# Side-chain replacements in an antibody Fv directed at a phage minor tail protein

The starting design is an antibody Fv that sits across a patch of strands and an adjoining helix on a minor tail protein from Caudoviricetes. The target sequence may represent a single domain of that protein.

Target: MQTHAKHPADVRDLTFGFTKFLGRTGDSIASASFTADPGLTLGSNTHTLGVATVRVSGGAVDTDYRVTCSVTTSSGQIVNRSVIVQVRDL

Starting design: VH: EVQLVESGGGLVQPGGSLRLSCAASGFTFSIYSMNWVRQAPGKGLEWVGQIRDKPNSYTTHYAESVKGRFTISRDDSKNSLYLQMNSLKTEDTAVYYCARLEQDEIGDDYWGQGTTVTVSS VL: DIVMTQTPLSLSVTPGQPASISCKSSQSIEDELALDKLNWVLQKPGQSPQRLIYEADKRDSGVPDRFSGSGSGTDFTLKISRVEAEDVGVYYCMQSYNGFTFGQGTKLEIK

Predicted structure:
């Protein structure tokens, strides 16, 4: 599980790559959605044909949060990746 | 700093029972799957089983060699992982490690120092 | 029931020389995202295991770049470009595709 440390006041962009999978199937990202454990704030998001990005902010000091990216591909498959955001007083 | 500390090992007779504990610190325990891995004297590593995290409804999975005899549980309020071992056999003799191993996601793994279980008649 | 087979089971290497360990799975361990769920774990003498490589070729934080992983599907390799005294221990491949399964281990010694 990929981990990212952030200060509570940081506003960071998290990137989720799907290029290897999509390249093998000749597919692309049609849409991306995101969820996070309670306490972490999700902001705007974007995606390319192979990469999805979401902005994160907030979180309590000394607390870990899972952020999950759910992608629907152009062929209709749904795939997920997650990362952990570790909020620390850096 | 992530720490995993096992306890509860000891000497037990075949057919007996033993309960191992693992105290976790340095991370939000409730969102990580936890595992038990064992190593018999002079042998390699053998996965024992897993309990998933709260988001995955605490489901459990076991190696065939222990299925039906061992039970993994956790108490997120105490940051603790448990292994209940019943109907112990001499081949269960090993050092038992508590481990945070990631299966579905990219991330760091952490292992405890292990606790020794000896099953002998 | 994924079986992981390592070769060799023992290596004796002159310091500064390369080492190579092979791992073969009984079935593909590539997940639905085309990621190979193959890990390399080192257990140094008297220590707990520690992961070195995940997803076949990605180094964990703090792992020296002399360690490299490669392979896909069922055939994987760990290479150490220049073996140092601190590299002594038993190396395991471990699949994390369906449960976890370890190879038999490869004992690395300095000669």
């Amino acid at each position: 599980m990929q981990t990212h440390a952030k200060h509570p006041a940081d506003v960071r962009d998290l990137t989720f790559g799907f290029t290897k999978f999509l390249g093998r199937t000749g597919d692309s990202i049609a849409s991306a959605s995101f969820t996070a454990d309670p306490g972490l704030t999700l902001g705007s998001n974007t995606h390319t044909l192979g990469v999805a990005t979401v902005r994160v902010s907030g979180g309590a000091v000394d607390t870990d949060y899972r952020v999950t990216c759910s992608v629907t591909t152009s062929s209709g498959q749904i795939v997920n990746r997650s990362v952990i955001v570790q909020v620390r007083d850096l | 700093e992530v720490q995993l500390v096992e306890s509860g090992g000891g000497l037990v007779q075949p057919g007996g029972s033993l309960r191992l504990s693992c105290a976790a610190s340095g991370f939000t325990f409730s969102i990580y799957s936890m595992n038990w891995v064992r190593q018999a004297p002079g042998k390699g590593l053998e996965w024992v089983g897993q309990i998933r995290d709260k988001p995955n409804s605490y489901t459990t999975h076991y190696a065939e060699s222990v299925k039906g005899r061992f039970t993994i549980s956790r108490d997120d309020s105490k940051n603790s992982l448990y292994l209940q071992m019943n109907s112990l056999k001499t081949e269960d003799t090993a050092v038992y490690y508590c481990a945070r191993l990631e299966q579905d996601e990219i991330g760091d793994d952490y292992w405890g120092q292990g606790t020794t279980v000896t099953v002998s008649s | 029931d994924i079986v992981m087979t390592q070769t060799p089971l023992s290596l004796s290497v002159t310091p500064g020389q390369p080492a190579s360990i092979s791992c073969k799975s009984s079935q593909s361990i590539e997940d639905e995202l085309a990621l190979d769920k193959l890990n390399w774990v080192l257990q140094k003498p008297g220590q707990s295991p520690q992961r070195l490589i995940y997803e076949a070729d990605k180094r964990d934080s703090g792992v020296p770049d002399r360690f490299s992983g490669s392979g896909s599907g069922t055939d994987f390799t760990l290479k150490i470009s220049r073996v140092e005294a601190e590299d002594v221990g038993v190396y395991y491949c471990m699949q994390s595709y369906n449960g976890f399964t370890f190879g038999q281990g490869t004992k690395l010694e300095i000669k």

All structures and binding effects here are model predictions, and experiments might show otherwise. Residues are numbered sequentially along each chain, without an antibody numbering scheme.

Heavy-chain T28, I31 and Y32 in CDR-H1 gather around target D64, while heavy-chain D53 and E105 form salt bridges with target R66. Heavy-chain I106 and G107 in CDR-H3 meet the target's N-terminus. Light-chain L33 rests against target F21, V79 and R81, and light-chain E30, D36 and E55 pair with target R24, K20 and R81, respectively. This is the initial working design.

## 1. Light-chain S61M

Light-chain S61, in CDR-L2, has no stable contact with the target. With methionine there, the Fv is predicted to bind more weakly, and the replacement is dropped. The variant cannot be placed reliably on the target, so contacts offer no explanation.

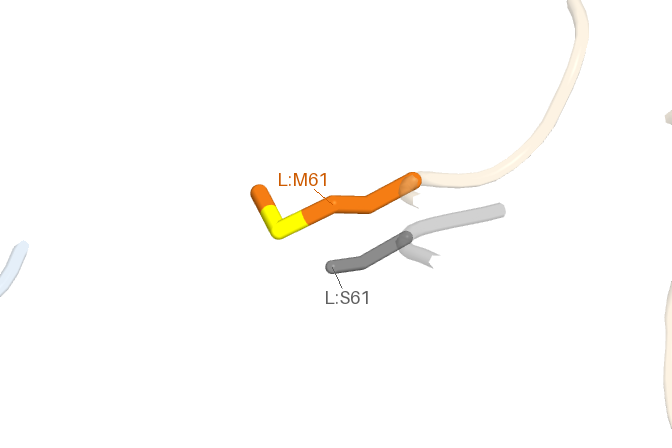
Light-chain S61M, with no target residue near enough to draw; close-ups show old side chains in gray, new ones in orange and target residues in blue. These views use one predicted model apiece and draw its polar contacts as dashes; the text follows the consensus of the predictions, so the two can differ.

## 2. Heavy-chain E105A + light-chain S61M

The same methionine now accompanies a replacement of heavy-chain E105, which pairs with target R66 and lies against S82. The result is a predicted gain, and both replacements enter the working design.

Heavy-chain A105 fits against target S82 and I84, and light-chain M61 meets target M1. Heavy-chain I106 leaves target Q2, settles on V83 and forms backbone hydrogen bonds with S82 and I84. The smaller alanine may let CDR-H3 pair with this strand, although this step does not isolate its effect.

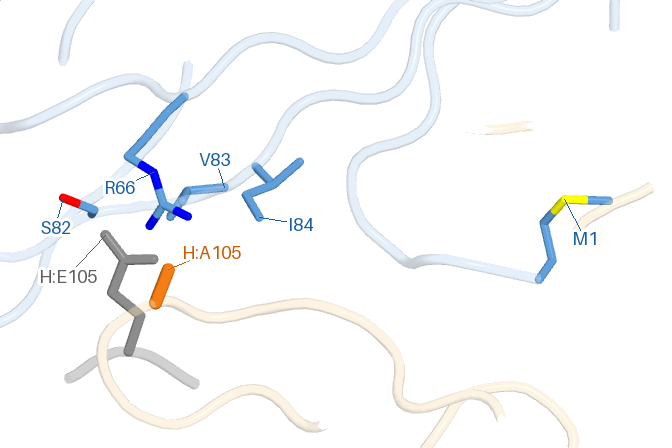
Heavy-chain E105A with target M1, R66, S82, V83 and I84.

## 3. Heavy-chain G26K

Heavy-chain G26, in CDR-H1, only grazes target R88. Lysine is predicted to be beneficial and is carried forward. Its contact with R88 is just as marginal, leaving the gain unexplained.

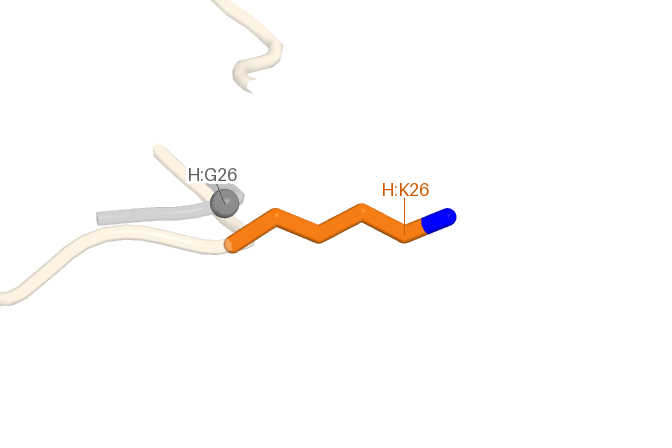
Heavy-chain G26K, with no target residue close enough to draw.

## 4. Heavy-chain E102T + light-chain E55M

Heavy-chain E102 in CDR-H3 brushes target I84, and light-chain E55 in CDR-L2 forms a salt bridge with target R81. Replacing both brings a large predicted loss, and neither change is kept. No dependable binding geometry emerges. Methionine cannot balance the charge of R81, which is a plausible cause, but the threonine may also contribute.

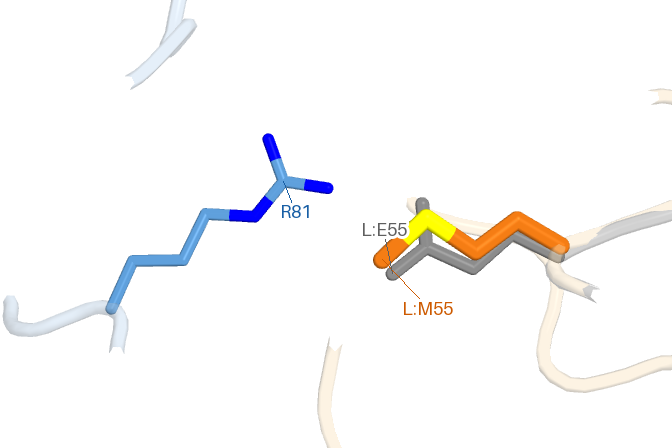
Light-chain E55M beside target R81, with the variant laid onto the earlier design's pose.

## 5. Heavy-chain P55R

Heavy-chain P55, in CDR-H2, makes no lasting target contact. The arginine variant is predicted to bind more tightly and becomes the working design. The new side chain lies near target R66, where like charges would ordinarily repel, so this contact does not account for the improvement.

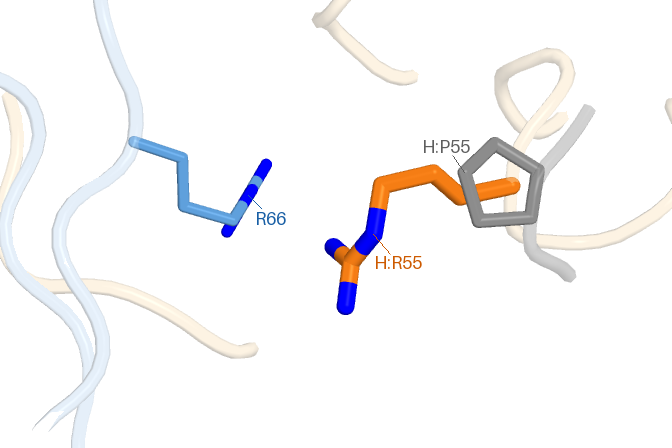
Heavy-chain P55R with target R66.

## 6. Heavy-chain I106Q

Heavy-chain I106 lies against target V83 while its backbone pairs with S82 and I84. Glutamine is predicted to be strongly deleterious here, and the working design stands.

The backbone hydrogen bonds disappear, leaving only glancing contacts with that strand and with target Q2 and H4. Heavy-chain K26 also loses a backbone hydrogen bond that it makes to target R88 in the working design. In this loop context, the branched hydrophobic side chain probably helps hold CDR-H3 against the strand.

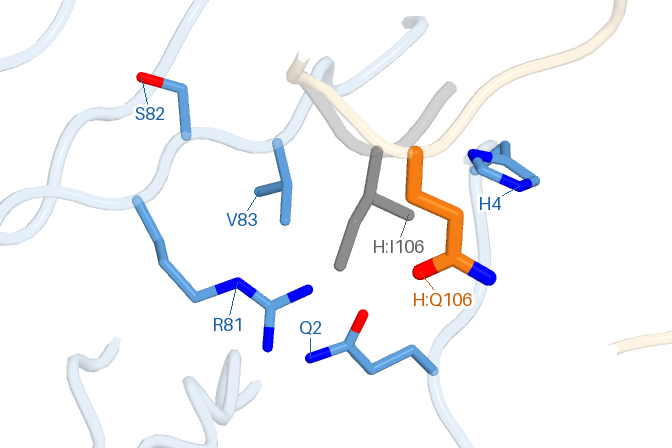
Heavy-chain I106Q with target Q2, H4, R81, S82 and V83.

## 7. Light-chain E32W + D57W

Light-chain E32 in CDR-L1 skims target F21, and light-chain D57 in CDR-L2 just reaches target K20. With two tryptophans, the Fv is predicted to bind much more weakly, and the pair is discarded.

Light-chain W32 rests on target V79, whereas light-chain W57 finds no stable partner. New salt bridges appear elsewhere, so the contacts do not readily explain the loss. Added bulk or reduced negative charge beside a basic patch could be responsible.

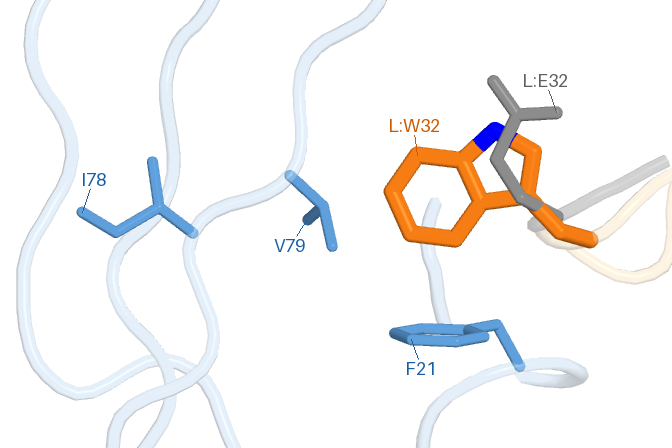
Light-chain E32W with target F21, I78 and V79.

## 8. Heavy-chain T28I

Heavy-chain T28 sits against target D64 and hydrogen-bonds with it, including to its backbone. Isoleucine is predicted to be very harmful and is not adopted.

The new side chain contacts target T63 instead, and heavy-chain I31 loses its hold on target Y65 and R66. The threonine hydroxyl likely helps position CDR-H1, and a new salt bridge from heavy-chain R100 to target D64 apparently cannot compensate.

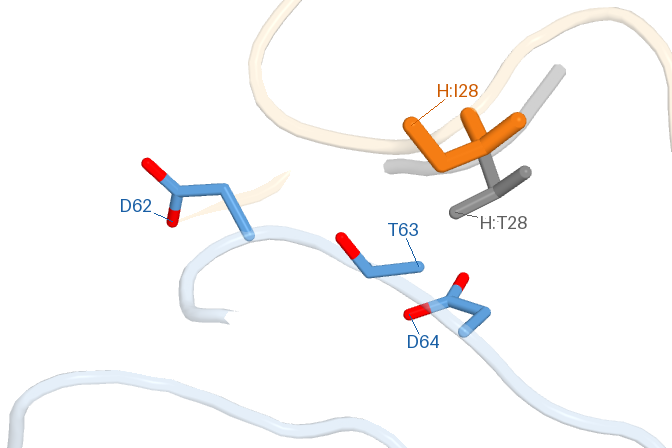
Heavy-chain T28I with target D62, T63 and D64.

## 9. Light-chain D57E

Light-chain D57, at the edge of contact with target K20, is lengthened by a methylene group. The replacement is predicted to be neutral, so aspartate stays. Glutamate reaches far enough to form a salt bridge with K20, but the cost of desolvating and ordering flexible side chains may cancel the benefit.

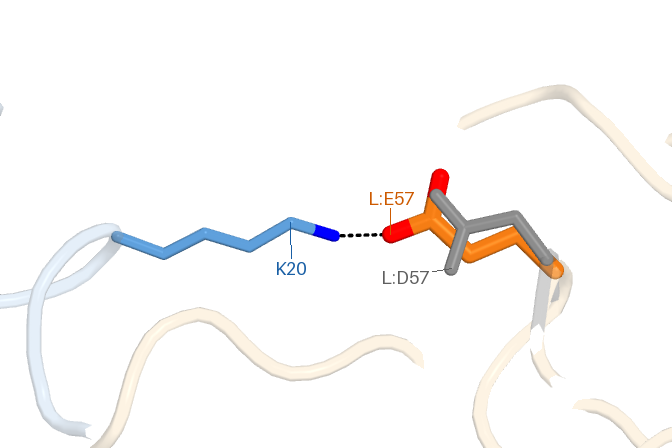
Light-chain D57E with target K20.

## 10. Heavy-chain K26D + light-chain E55D

Heavy-chain K26 hydrogen-bonds through its backbone to target R88, and light-chain E55 pairs with target R81. A large predicted loss follows the two replacements, which are set aside.

The variant has no reliably modelled placement. Aspartate may be too short to reach R81, which would agree with step 4, but light-chain E55 is not changed alone in either step.

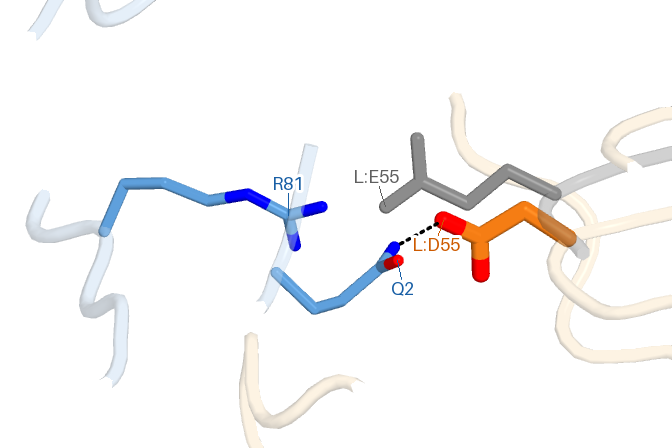
Light-chain E55D with target Q2 and R81.

## 11. Heavy-chain K26T + D53S

Heavy-chain K26 has its backbone bond to target R88, while heavy-chain D53 in CDR-H2 no longer holds a stable target contact. The pair is predicted to be harmful and is not retained.

Neither new residue engages the target, although heavy-chain R55 gains a salt bridge with target D37. Losing the R88 bond may matter, but the two effects cannot be separated.

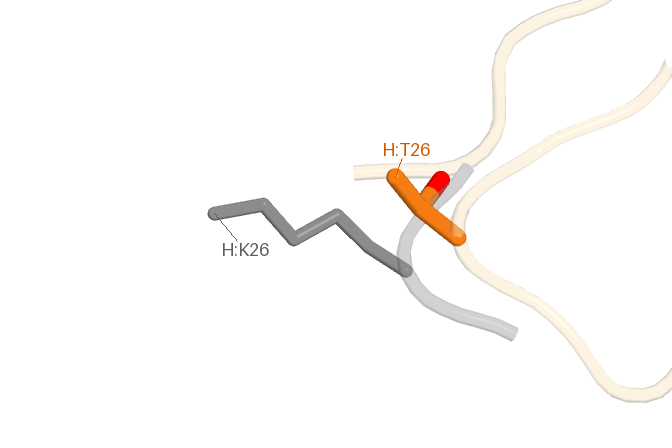
Heavy-chain K26T, with no target residue within drawing range.

## 12. Heavy-chain F27M + light-chain D57Y

Heavy-chain F27 in CDR-H1 lightly touches target D62, D64 and R88, as light-chain D57 does target K20. Predicted binding is essentially unchanged, and the working design remains.

Heavy-chain M27 stays marginal, and light-chain Y57 has no consistent partner, while light-chain A34 and D36 pick up polar contacts with target K20. Both replaced positions seem peripheral, unless their effects offset each other.

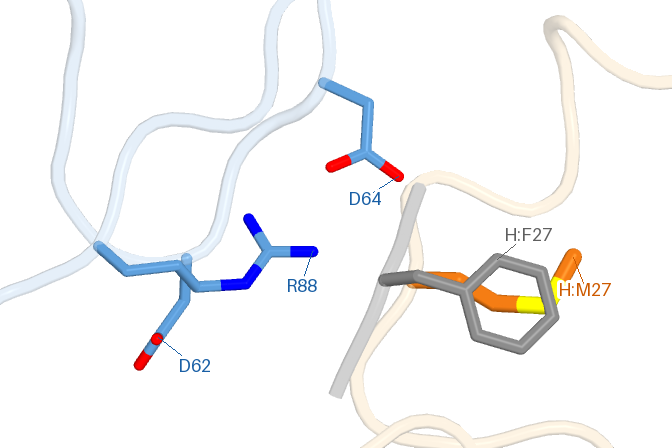
Heavy-chain F27M with target D62, D64 and R88.

## 13. Light-chain M61S

Light-chain M61 now only brushes target M1 and T3. Restoring serine is predicted to be harmless but brings no gain, so methionine is retained. The serine makes no persistent contact. Methionine thus appears dispensable here, which points to heavy-chain E105A as the likely source of the gain in step 2.

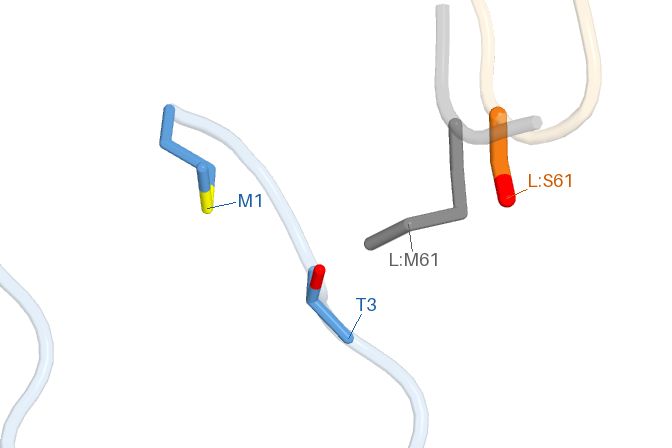
Light-chain M61S with target M1 and T3.

## 14. Heavy-chain R55K + I106T

Heavy-chain R55 lies near target R66, and heavy-chain I106 contacts target V83 while pairing with the backbone on either side. The variant is predicted to bind more weakly and is dropped.

Heavy-chain K55 just reaches target D37. Heavy-chain T106 preserves the backbone pairing but leans on target M1 and Q2 in place of V83. Either the altered packing or the loss of arginine could underlie the decline.

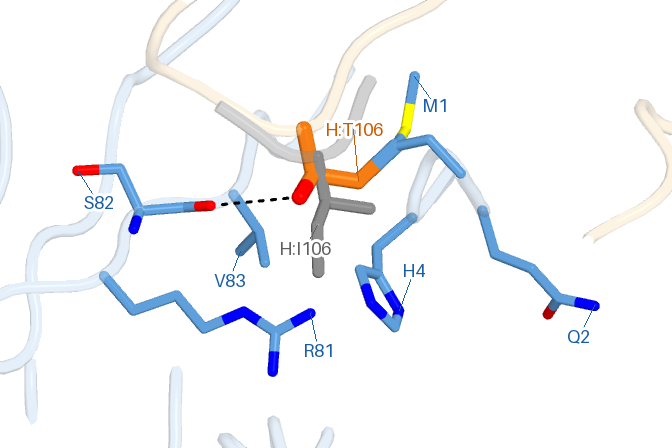
Heavy-chain I106T with target M1, Q2, H4, R81, S82 and V83.

## 15. Heavy-chain I106Q + G107A

The glutamine of step 6 again replaces the isoleucine lying along target S82 to I84, now with alanine replacing heavy-chain G107, which has no stable contact. Together they are predicted to be beneficial, and both are kept.

Heavy-chain Q106 now maintains the backbone pairing and the contact with target V83, while heavy-chain A107 rests on target I84. Heavy-chain E102 gains a salt bridge with target R66, and heavy-chain Y32 a hydrogen bond to target Q86, although heavy-chain K26 and T28 lose bonds made by their backbones. Only the alanine distinguishes this variant from that of step 6. Its methyl group and lower flexibility probably steady the loop enough to accommodate glutamine.

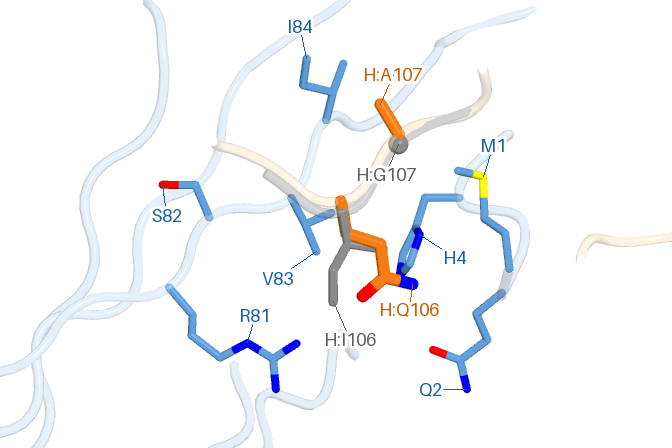
Heavy-chain I106Q + G107A with target M1, Q2, H4 and R81 to I84.

## The resulting design and what the target favors

The best design is that of step 15, which is predicted to bind much more tightly than the start, with a confidently modelled interface. It carries heavy-chain G26K + P55R + E105A + I106Q + G107A and light-chain S61M.

Final design: VH: EVQLVESGGGLVQPGGSLRLSCAASKFTFSIYSMNWVRQAPGKGLEWVGQIRDKRNSYTTHYAESVKGRFTISRDDSKNSLYLQMNSLKTEDTAVYYCARLEQDAQADDYWGQGTTVTVSS VL: DIVMTQTPLSLSVTPGQPASISCKSSQSIEDELALDKLNWVLQKPGQSPQRLIYEADKRDMGVPDRFSGSGSGTDFTLKISRVEAEDVGVYYCMQSYNGFTFGQGTKLEIK

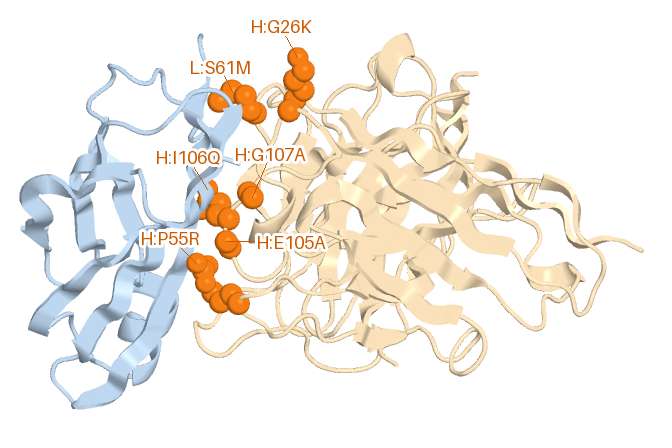
The whole final complex, with the target in pale blue, the binder in pale orange and side chains that differ from the start as orange spheres.

The predictions favor a CDR-H3 whose backbone pairs with target S82 and I84, with small alanines at heavy-chain 105 and 107 fitting against I84. In CDR-H1, they favor a hydrogen-bonding threonine at heavy-chain 28 facing target D64, supported by heavy-chain I31 and Y32. Lysine at heavy-chain 26 and arginine at heavy-chain 55 are also preferred, for less evident reasons. Light-chain L33 supplies hydrophobic contact with target F21 and V79, and light-chain glutamates 30 and 55 meet target R24 and R81.

The predictions disfavor isoleucine at heavy-chain 28, and glutamine at heavy-chain 106 while glycine follows it. On the weaker evidence of paired replacements, they also argue against shortening or neutralizing light-chain E55, and against placing tryptophans at both light-chain 32 and 57.